User: A cysteine set in a glycine-rich loop marks this site on a 2Fe-2S ferredoxin-type domain-containing protein from Chlorobiales. The binder is an antibody Fv.

Target: MRIEITVRYGNGKEKCVTIETENVTQRSLQDLALDEGVQIGGACGGIGLCTTCRVQVTRGAEHLPPLTRAEKEFLAQKLLNSQERLACQIAPQSDLSVVLDK

Starting design: VH: EVQLVESGGGLVKPGGSLRLSCAASGFTLGDNLNNWVRQAPGKGLEWVGRITLKLLGGPTDYAAPVKGRFTISRDDSKNTLYLQMNSLKSEDTAVYYCTTLIIPLSGDIVEDYWGQGTLVTVSS VL: QSVLTQPPSVSGAPGQRVTISCTGSSSNIGGGSGVYWYQQLPGTAPKLIIYGNSNRPSGVPDRFSASKSGPSASLAITGLQAEDEADYYCQSYDRSLDYATVFGTGTKVTVL

The predicted pose of the binder on its target:
Amino acid sequence: MRIEITVRYGNGKEKCVTIETENVTQRSLQDLALDEGVQIGGACGGIGLCTTCRVQVTRGAEHLPPLTRAEKEFLAQKLLNSQERLACQIAPQSDLSVVLDK
Amino acid sequence: EVQLVESGGGLVKPGGSLRLSCAASGFTLGDNLNNWVRQAPGKGLEWVGRITLKLLGGPTDYAAPVKGRFTISRDDSKNTLYLQMNSLKSEDTAVYYCTTLIIPLSGDIVEDYWGQGTLVTVSS
Amino acid sequence: QSVLTQPPSVSGAPGQRVTISCTGSSSNIGGGSGVYWYQQLPGTAPKLIIYGNSNRPSGVPDRFSASKSGPSASLAITGLQAEDEADYYCQSYDRSLDYATVFGTGTKVTVL
């Protein structure tokens, strides 16, 4: 399984991080990114009650779990858009590419 | 100025009931994560329960020792958090804090606020 | 495990570095739940000093730092000062208990 994270900074710089893992995992994308030195939000501690860990999914969205209740409400309130997920609420099961705006 | 003020603590006999209030000013409780945390004299912090954001419907969660006996509610029009405590036991004796984690819906600054606490003593 | 384990006490001389461990399980810290750290000065309410494993709220000096690895987290205080003498608690969420909040057992920091 190959996970690609593109980090976009407000100064126009980008950083690309690739995570390769041999098997499916119950660890969140947020936790996996942290092992690679990429902090994806964390205001609510990974319980899915905030939007600080939102990422844009550019590839692999069709294999992600259904939206959580909180993600649906954030979408309805336009606090997420239709291409975004909460990184703390997805445990990647297949190849995934995301963009993180810093 | 942000302020959380607990009230309603006191001495109560085992099996009794007590209602704690936490009045908030300077911010909106319903936009944030609200918790009750207790600390027995000379002991550590113990989570009691929480009520979530109004936007998410305000679900409540409780620690196992208090589940079924304690009820958390929030009156958004009064900006006040409540803890209803029933069937009190001596092990419920503690200072009770209301606390709020400020969760930014945009941005990255996290703050917390704690009241000064209110003492509940459960004793014969 | 429904509690996070901390040493009861640590001590250091002024200017030294101290660390406080916080050990959880696969259902909380080890599963990726965020770690928070609180400072409780004598006779006062706790104050958040670290959120989301390693972030400092506004006004918290950078001599406070934190990290996590697997089921464990660590708070470090460098340049230890007299005002750092307090009780310190870690906190996370336990996914096996529907994200119940769990606190650490607490650590008293003594400045010698």

How should I read your answers?

Advisor: Every structure and binding change here is computed, not measured. Numbering runs sequentially along each chain. Binder residues are marked heavy or light; the rest are the target's.

User: Tell me plainly whether heavy Leu55Arg/Pro104Ile with light Tyr36Leu/Tyr93Lys helps or harms binding.

Advisor: It harms predicted binding severely, leaving no reliable pose. In the starting design, heavy Leu55 rests on the target helix at Glu73, Phe74 and Gln77, and heavy Pro104 on Ala43. Light Tyr36 hydrogen-bonds to the backbone of Ala43, Cys44 and Gly45, while light Tyr93 covers Gly45 and Ile47. Any of these edits could be responsible.

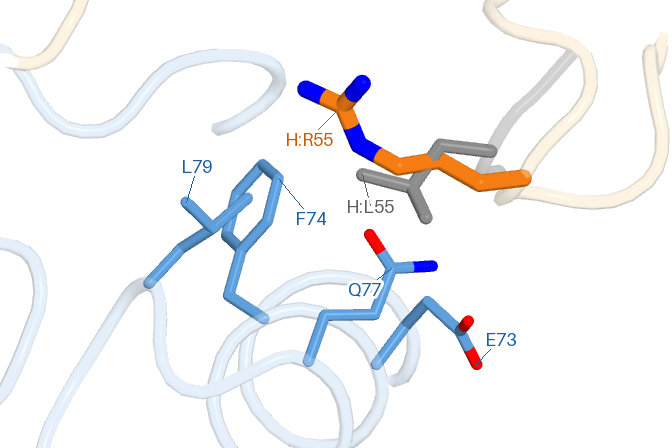
Heavy Leu55Arg near Glu73, Phe74 and Gln77, with the old side chain gray, the new one orange and target residues blue. Each close-up shows one of several predicted models, with close polar atoms joined by dashes; the description keeps to bonds found in a majority of the models.

User: How does heavy Leu56Ile/Gly57Ala with light Asn55Ala/Tyr93Phe compare?

Advisor: It closely matches the start in predicted affinity, so the start remains the working design. In CDR-H2, heavy Ile56 keeps Leu49 and Ala70 but trades Glu73 and Phe74 for Arg69, to which heavy Ala57 adds a backbone hydrogen bond. Light Phe93 packs as the tyrosine does, suggesting that the ring matters more than its hydroxyl.

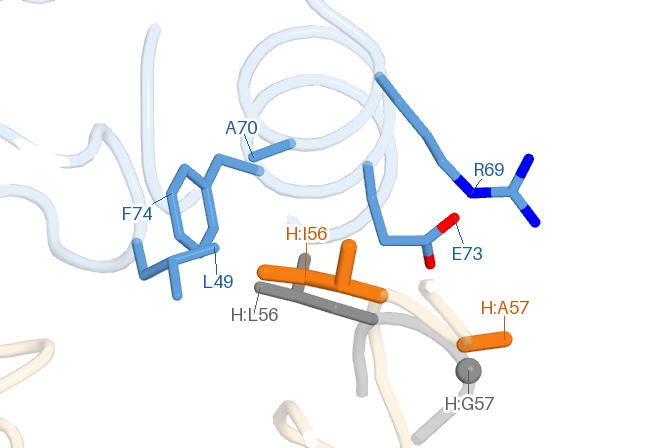
Heavy Leu56Ile/Gly57Ala beside target Leu49, Arg69, Ala70 and Phe74.

User: What's the verdict on light Gly32Asp/Tyr36Phe?

Advisor: Neutral: modelled binding is essentially unchanged. In CDR-L1, light Phe36 gives up the tyrosine's hydrogen bonds but lies against Cys44 and Gly45. Light Asp32 bonds to the Ser28 backbone, yet brings negative charge close to Asp31. Gains and losses may cancel.

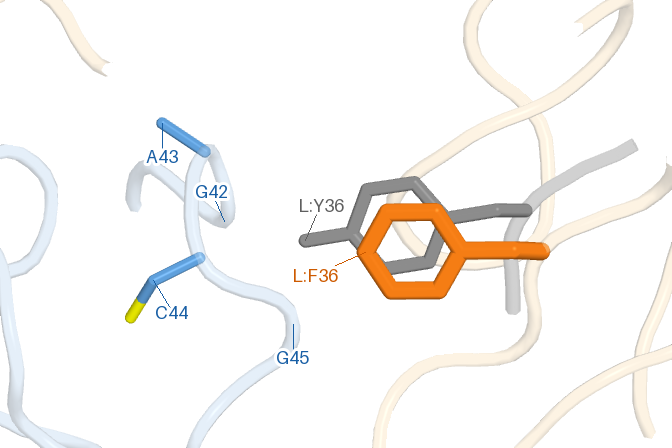
Light Tyr36Phe beside target Ala43, Cys44 and Gly45.

User: Is heavy Leu33Val with light Gly31Ile/Ser33Asp/Tyr99Trp an upgrade?

Advisor: No, it's a large predicted downgrade, without a dependable pose. Light Tyr99 in CDR-L3 originally sits on Ile47, while the other edited residues only graze the target. Extra bulk or charge near the glycine-rich loop may be the problem, but the old contacts don't settle it.

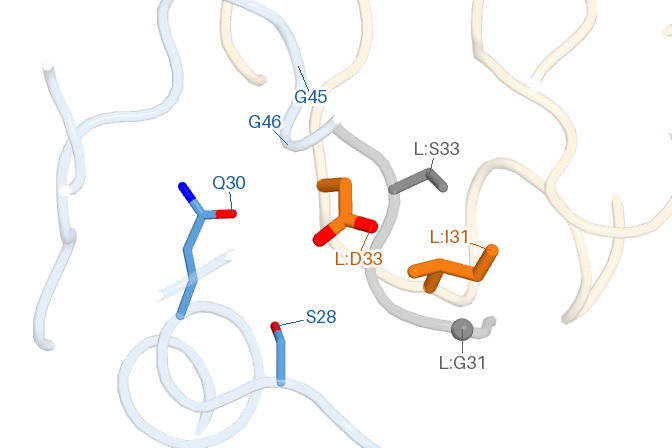
Light Gly31Ile/Ser33Asp near target Ser28, Gly45 and Gly46.

User: Tell me if heavy Leu105Ser with light Gly34Gln/Tyr36Leu/Tyr93Leu compromises binding.

Advisor: Yes, predicted binding is badly compromised, and the mutant's placement is uncertain. In the working design, heavy Leu105 in CDR-H3 bonds through its backbone to Thr51 and packs on Leu79, while light Gly34 bonds backbone to backbone with Gly45. That close approach may leave little room for glutamine, and leucines lack the flat faces of the two light-chain tyrosines.

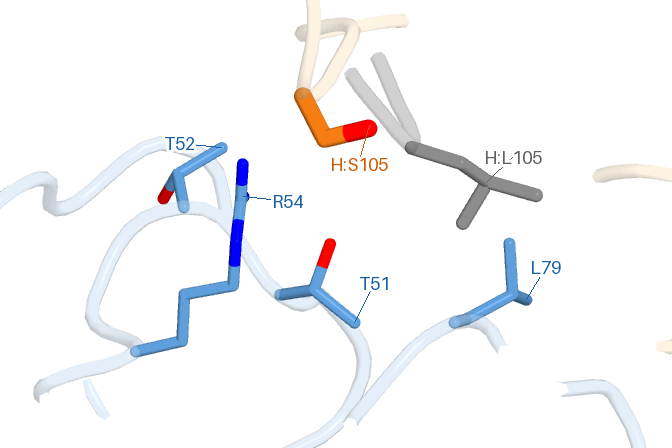
Heavy Leu105Ser, laid onto the earlier pose, near target Thr51 and Leu79.

User: Does heavy Leu55Ser with light Asn55Leu/Tyr93Arg/Tyr99Asn help or harm?

Advisor: It harms computed binding greatly, and no trustworthy pose emerges. Serine offers little to replace heavy Leu55 against Phe74, and both light-chain rings on Ile47 give way to polar groups. Lost hydrophobic packing is a plausible cause.

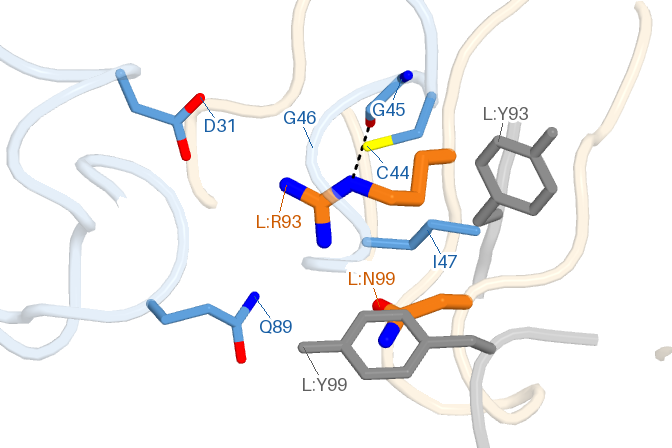
Light Tyr93Arg/Tyr99Asn near target Gly45, Gly46 and Ile47.

User: How does heavy Leu101Tyr/Ile103Arg with light Gly34Glu/Tyr99Asn compare with the working design?

Advisor: It falls short in predicted affinity. Heavy position 103 moves from Cys50 to Ala43, and heavy Tyr101 only brushes Ala43, like the leucine. Light Asn99 still reaches Ile47, but light Glu34 loses the backbone bond to Gly45. Heavy Leu105 also lets go of Thr51 and Leu79, so the grip seems to loosen on both chains.

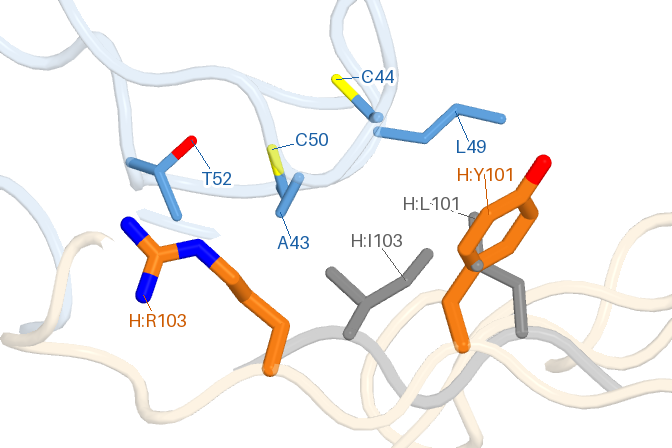
Heavy Leu101Tyr/Ile103Arg near target Ala43, Cys44 and Cys50.

User: What's the verdict on heavy Leu33Tyr/Gly107Pro with light Gly34Leu/Asn53Arg?

Advisor: Strongly unfavourable, with far weaker predicted binding and no credible pose. Of the original residues, only light Gly34 has a firm contact, its bond to Gly45. Leucine may crowd that spot, or proline may distort CDR-H3; this mutant can't separate those possibilities.

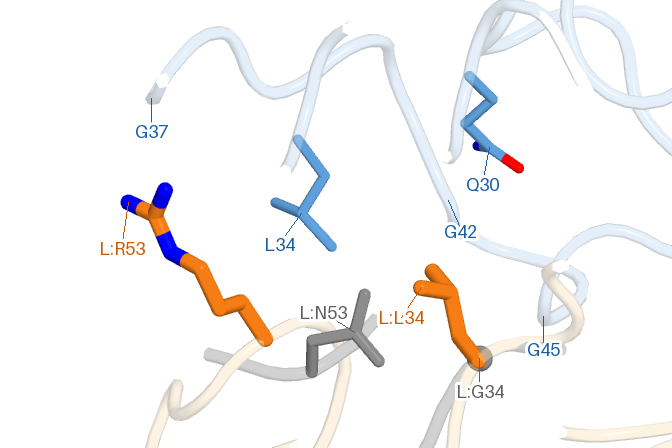
Light Gly34Leu/Asn53Arg near target Leu34, Gly42 and Gly45.

User: Is heavy Ser106Tyr/Asp112Ser with light Gly31Arg/Tyr99Asp an upgrade?

Advisor: Yes, it's a predicted upgrade, and it becomes the working design. Heavy Tyr106 reaches Arg54 and Leu79, where the serine has no stable contact; a ring suits both arginine's flat end and leucine's hydrocarbon. Light Arg31 gains a backbone bond with Ser28, light Asp99 stays on Ile47, and heavy Ser112 remains off the target. The new contacts probably outweigh some packing lost elsewhere, though no single edit can take the credit.

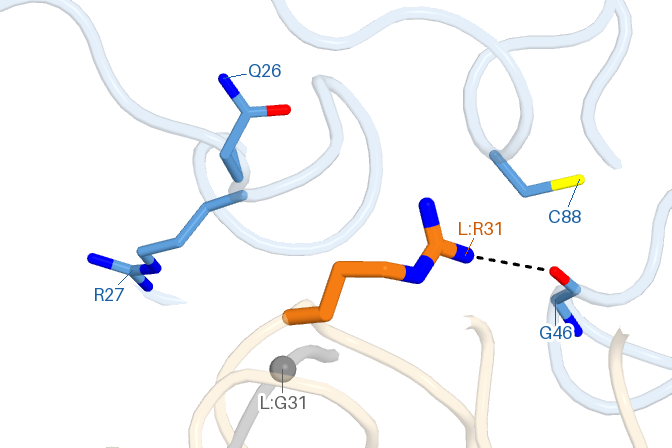
Light Gly31Arg near target Gln26, Arg27, Gly46 and Cys88.

User: Tell me if heavy Leu53Ile/Ile103Asn with light Asn55Gly/Tyr93Pro compromises binding.

Advisor: Yes, predicted binding is weaker. Heavy Ile103 sits against Ala43, Cys44 and Cys50, a largely nonpolar patch that probably suits asparagine poorly: it merely skims Ala43. Light Pro93 keeps Ile47 but loses Gly45. The heavy Tyr106 contact with Leu79 and the light Arg31 bond to Ser28 also disappear.

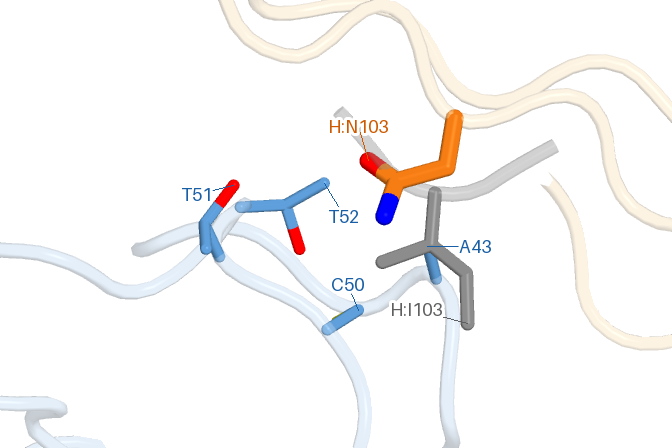
Heavy Ile103Asn near target Ala43 and Cys50, with the old binder laid onto the new pose.

User: Does heavy Leu105Ile with light Arg31Phe help or harm?

Advisor: Neither, really, in the predictions, so the working design stays. Heavy Ile105 keeps the backbone bond to Thr51 and packs on Thr51 and Leu79 instead of Phe74. Light Phe31 keeps the Ser28 bond and lies along Gln26 to Ser28. These backbone bonds appear to accommodate more than one side chain.

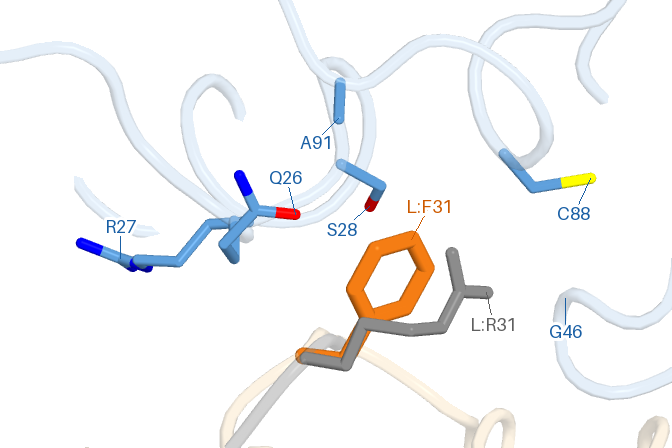
Light Arg31Phe beside target Gln26, Arg27 and Ser28.

User: How does heavy Leu55Trp/Pro59Asp/Leu105Ala/Val110Lys compare?

Advisor: It falls far short in modelled affinity, although heavy Trp55 adds Leu79 and heavy Asp59 forms a salt bridge with Arg69. Heavy Ala105 keeps its Thr51 bond but loses Phe74, heavy Lys110 leaves Ala43, and light Arg31 loses its Ser28 bond. The added contacts apparently cannot make up for these losses.

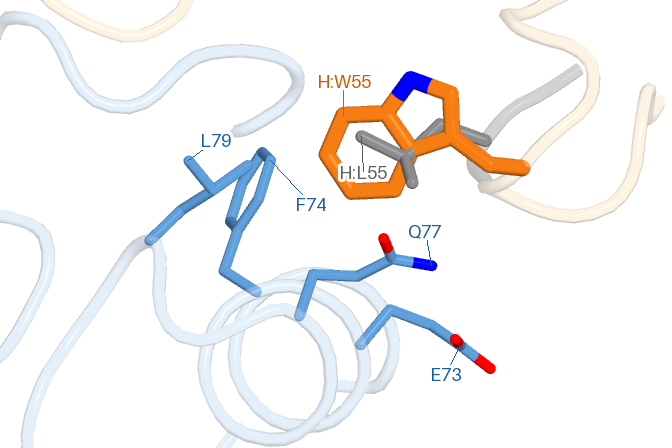
Heavy Leu55Trp beside target Phe74, Gln77 and Leu79.

User: What's the verdict on heavy Tyr106Phe/Gly107Lys?

Advisor: Favourable: predicted binding improves, and both edits enter the working design. Heavy Phe106 keeps Arg54 and Leu79, while heavy Lys107, like the glycine, hardly meets Ala43 and Thr52. The gains lie next door: heavy Leu105 now bonds backbone to backbone with Thr51 and Thr52, and heavy Asp108 packs on Gly41. Perhaps the pair seats CDR-H3 better.

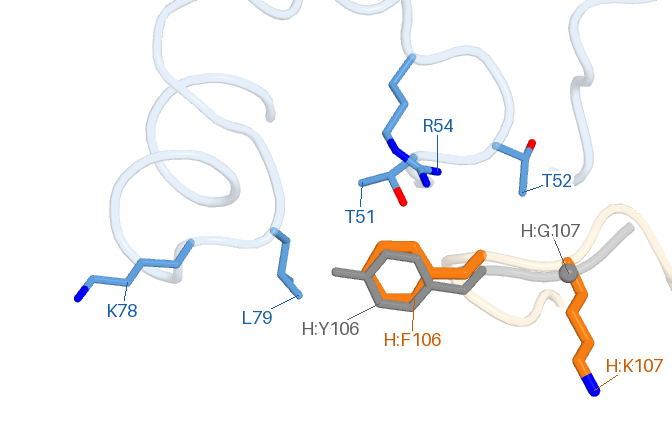
Heavy Tyr106Phe/Gly107Lys near target Thr52, Arg54 and Leu79.

User: Is heavy Leu56Arg/Leu105Lys with light Tyr93Thr/Arg95Leu an upgrade?

Advisor: No, it's a steep predicted downgrade, with the pose unresolved. Positive charges replace both heavy-chain leucines that pack on Phe74, where hydrocarbon probably fits better. The mutant also removes the light Tyr93 ring and the light Arg95 side chain, which hydrogen-bonds to Gln89 in the working design.

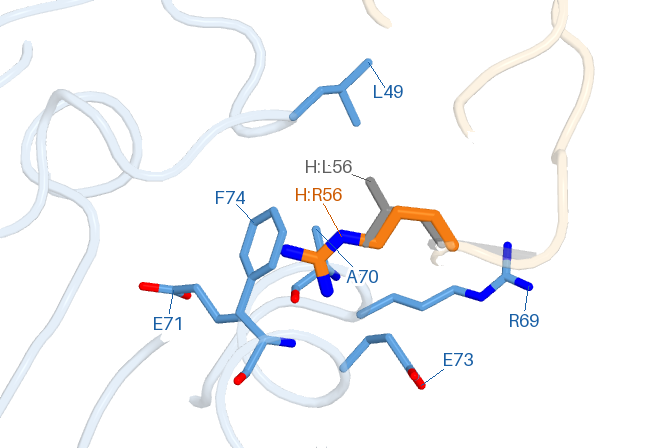
Heavy Leu56Arg, laid onto the earlier pose, near target Leu49, Ala70, Glu73 and Phe74.

User: Tell me if heavy Pro59Asn/Asp108Tyr with light Gly30Ser/Tyr93Ala compromises binding.

Advisor: Yes, it weakens computed binding. Heavy Asn59 bonds to Arg69, and heavy Tyr108 spreads over Gly41 to Ala43, moving its hydrogen bond from Ala43 to Gly41. But light Ala93 scarcely reaches Gly45 and Ile47, and heavy Leu105 loses its backbone pairing with Thr51 and Thr52. Those losses may dominate.

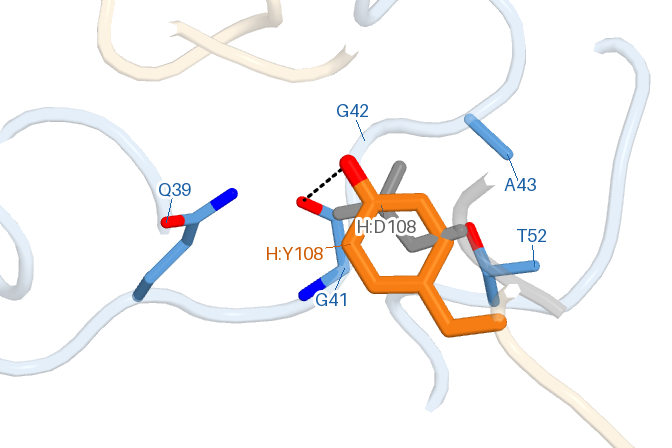
Heavy Asp108Tyr beside target Gly41, Gly42 and Ala43.

User: Does heavy Val110Ser with light Arg95Lys help or harm?

Advisor: Neither: predicted binding holds about level, and the working design is kept. Heavy Ser110 has only a faint contact with Ala43, where the valine packs. Light Lys95 bonds to the Gly46 backbone instead of Gln89, while light Arg31 loses its bonds to Gly46 and Cys88. One donor may be standing in for another.

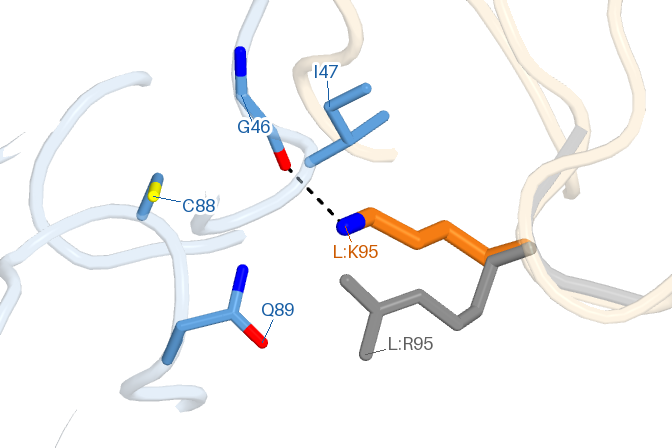
Light Arg95Lys near target Gly46, Cys88 and Gln89.

User: How does heavy Leu33Ile/Leu55Ile with light Tyr93Trp/Arg95Gln compare?

Advisor: It falls short of the working design in predicted affinity. Heavy Ile33 gains packing on Leu49, but heavy Ile55 loses Phe74, as does heavy Leu105, and light Gln95 makes no lasting contact. Light Trp93 still covers Gly45 and Ile47, yet light Tyr36 loses Gly45, possibly displaced by the larger ring.

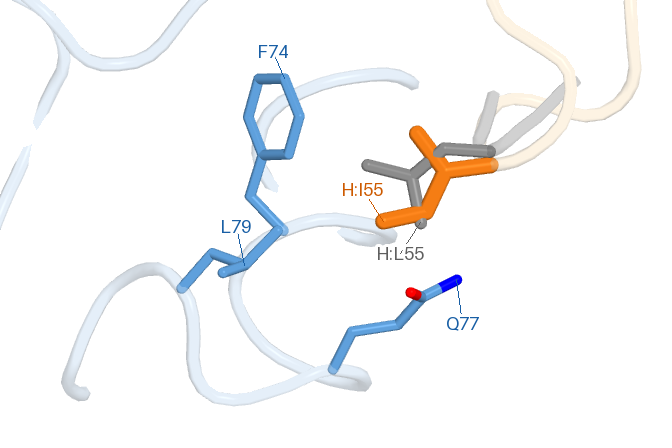
Heavy Leu55Ile beside target Phe74, Gln77 and Leu79.

User: Which design comes out best?

Advisor: The one carrying heavy Ser106Phe/Gly107Lys/Asp112Ser and light Gly31Arg/Tyr99Asp. It is predicted to bind far better than the start, with moderate confidence in its interface.

Final design: VH: EVQLVESGGGLVKPGGSLRLSCAASGFTLGDNLNNWVRQAPGKGLEWVGRITLKLLGGPTDYAAPVKGRFTISRDDSKNTLYLQMNSLKSEDTAVYYCTTLIIPLFKDIVESYWGQGTLVTVSS VL: QSVLTQPPSVSGAPGQRVTISCTGSSSNIGRGSGVYWYQQLPGTAPKLIIYGNSNRPSGVPDRFSASKSGPSASLAITGLQAEDEADYYCQSYDRSLDDATVFGTGTKVTVL

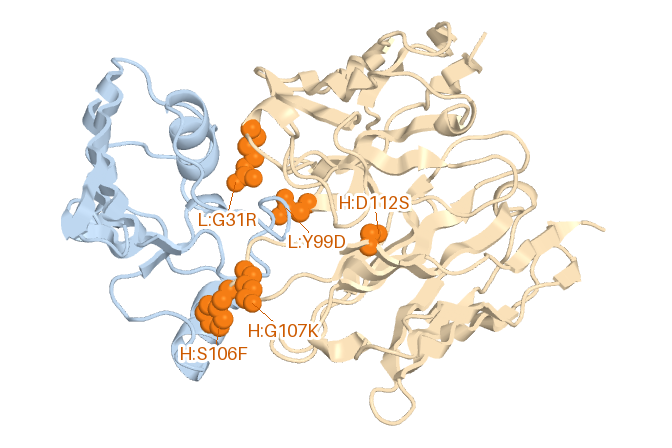
The final complex, target pale blue and binder pale orange, with side chains that differ from the start as orange spheres.

User: What does this target want from a binder?

Advisor: The predictions favour a close fit around the Gly41 to Ile47 loop: glycine at light 34, tyrosine or phenylalanine at light 36 and 93, and hydrophobic isoleucine at heavy 103. Around Phe74 they favour leucine at heavy 55, and leucine or isoleucine at heavy 56 and 105, with the heavy 105 backbone bonded to Thr51 and Thr52. An aromatic ring at heavy 106 extends the interface to Arg54 and Leu79.

Among the polar contacts, the best model has light Arg31 bonded to Ser28, Gly46 and Cys88, heavy Asp108 bonded to Ala43, and an untested salt bridge from framework light Lys68 to Asp31. Arginine or lysine appears to suit light 95.

The predictions argue against adding a side chain at light 34, removing the rings at light 36 and 93 or enlarging the latter, and putting charged or small residues at heavy 55, 103 or 105, or arginine at heavy 56. Because edits come in groups, these are patterns across mutants rather than isolated effects.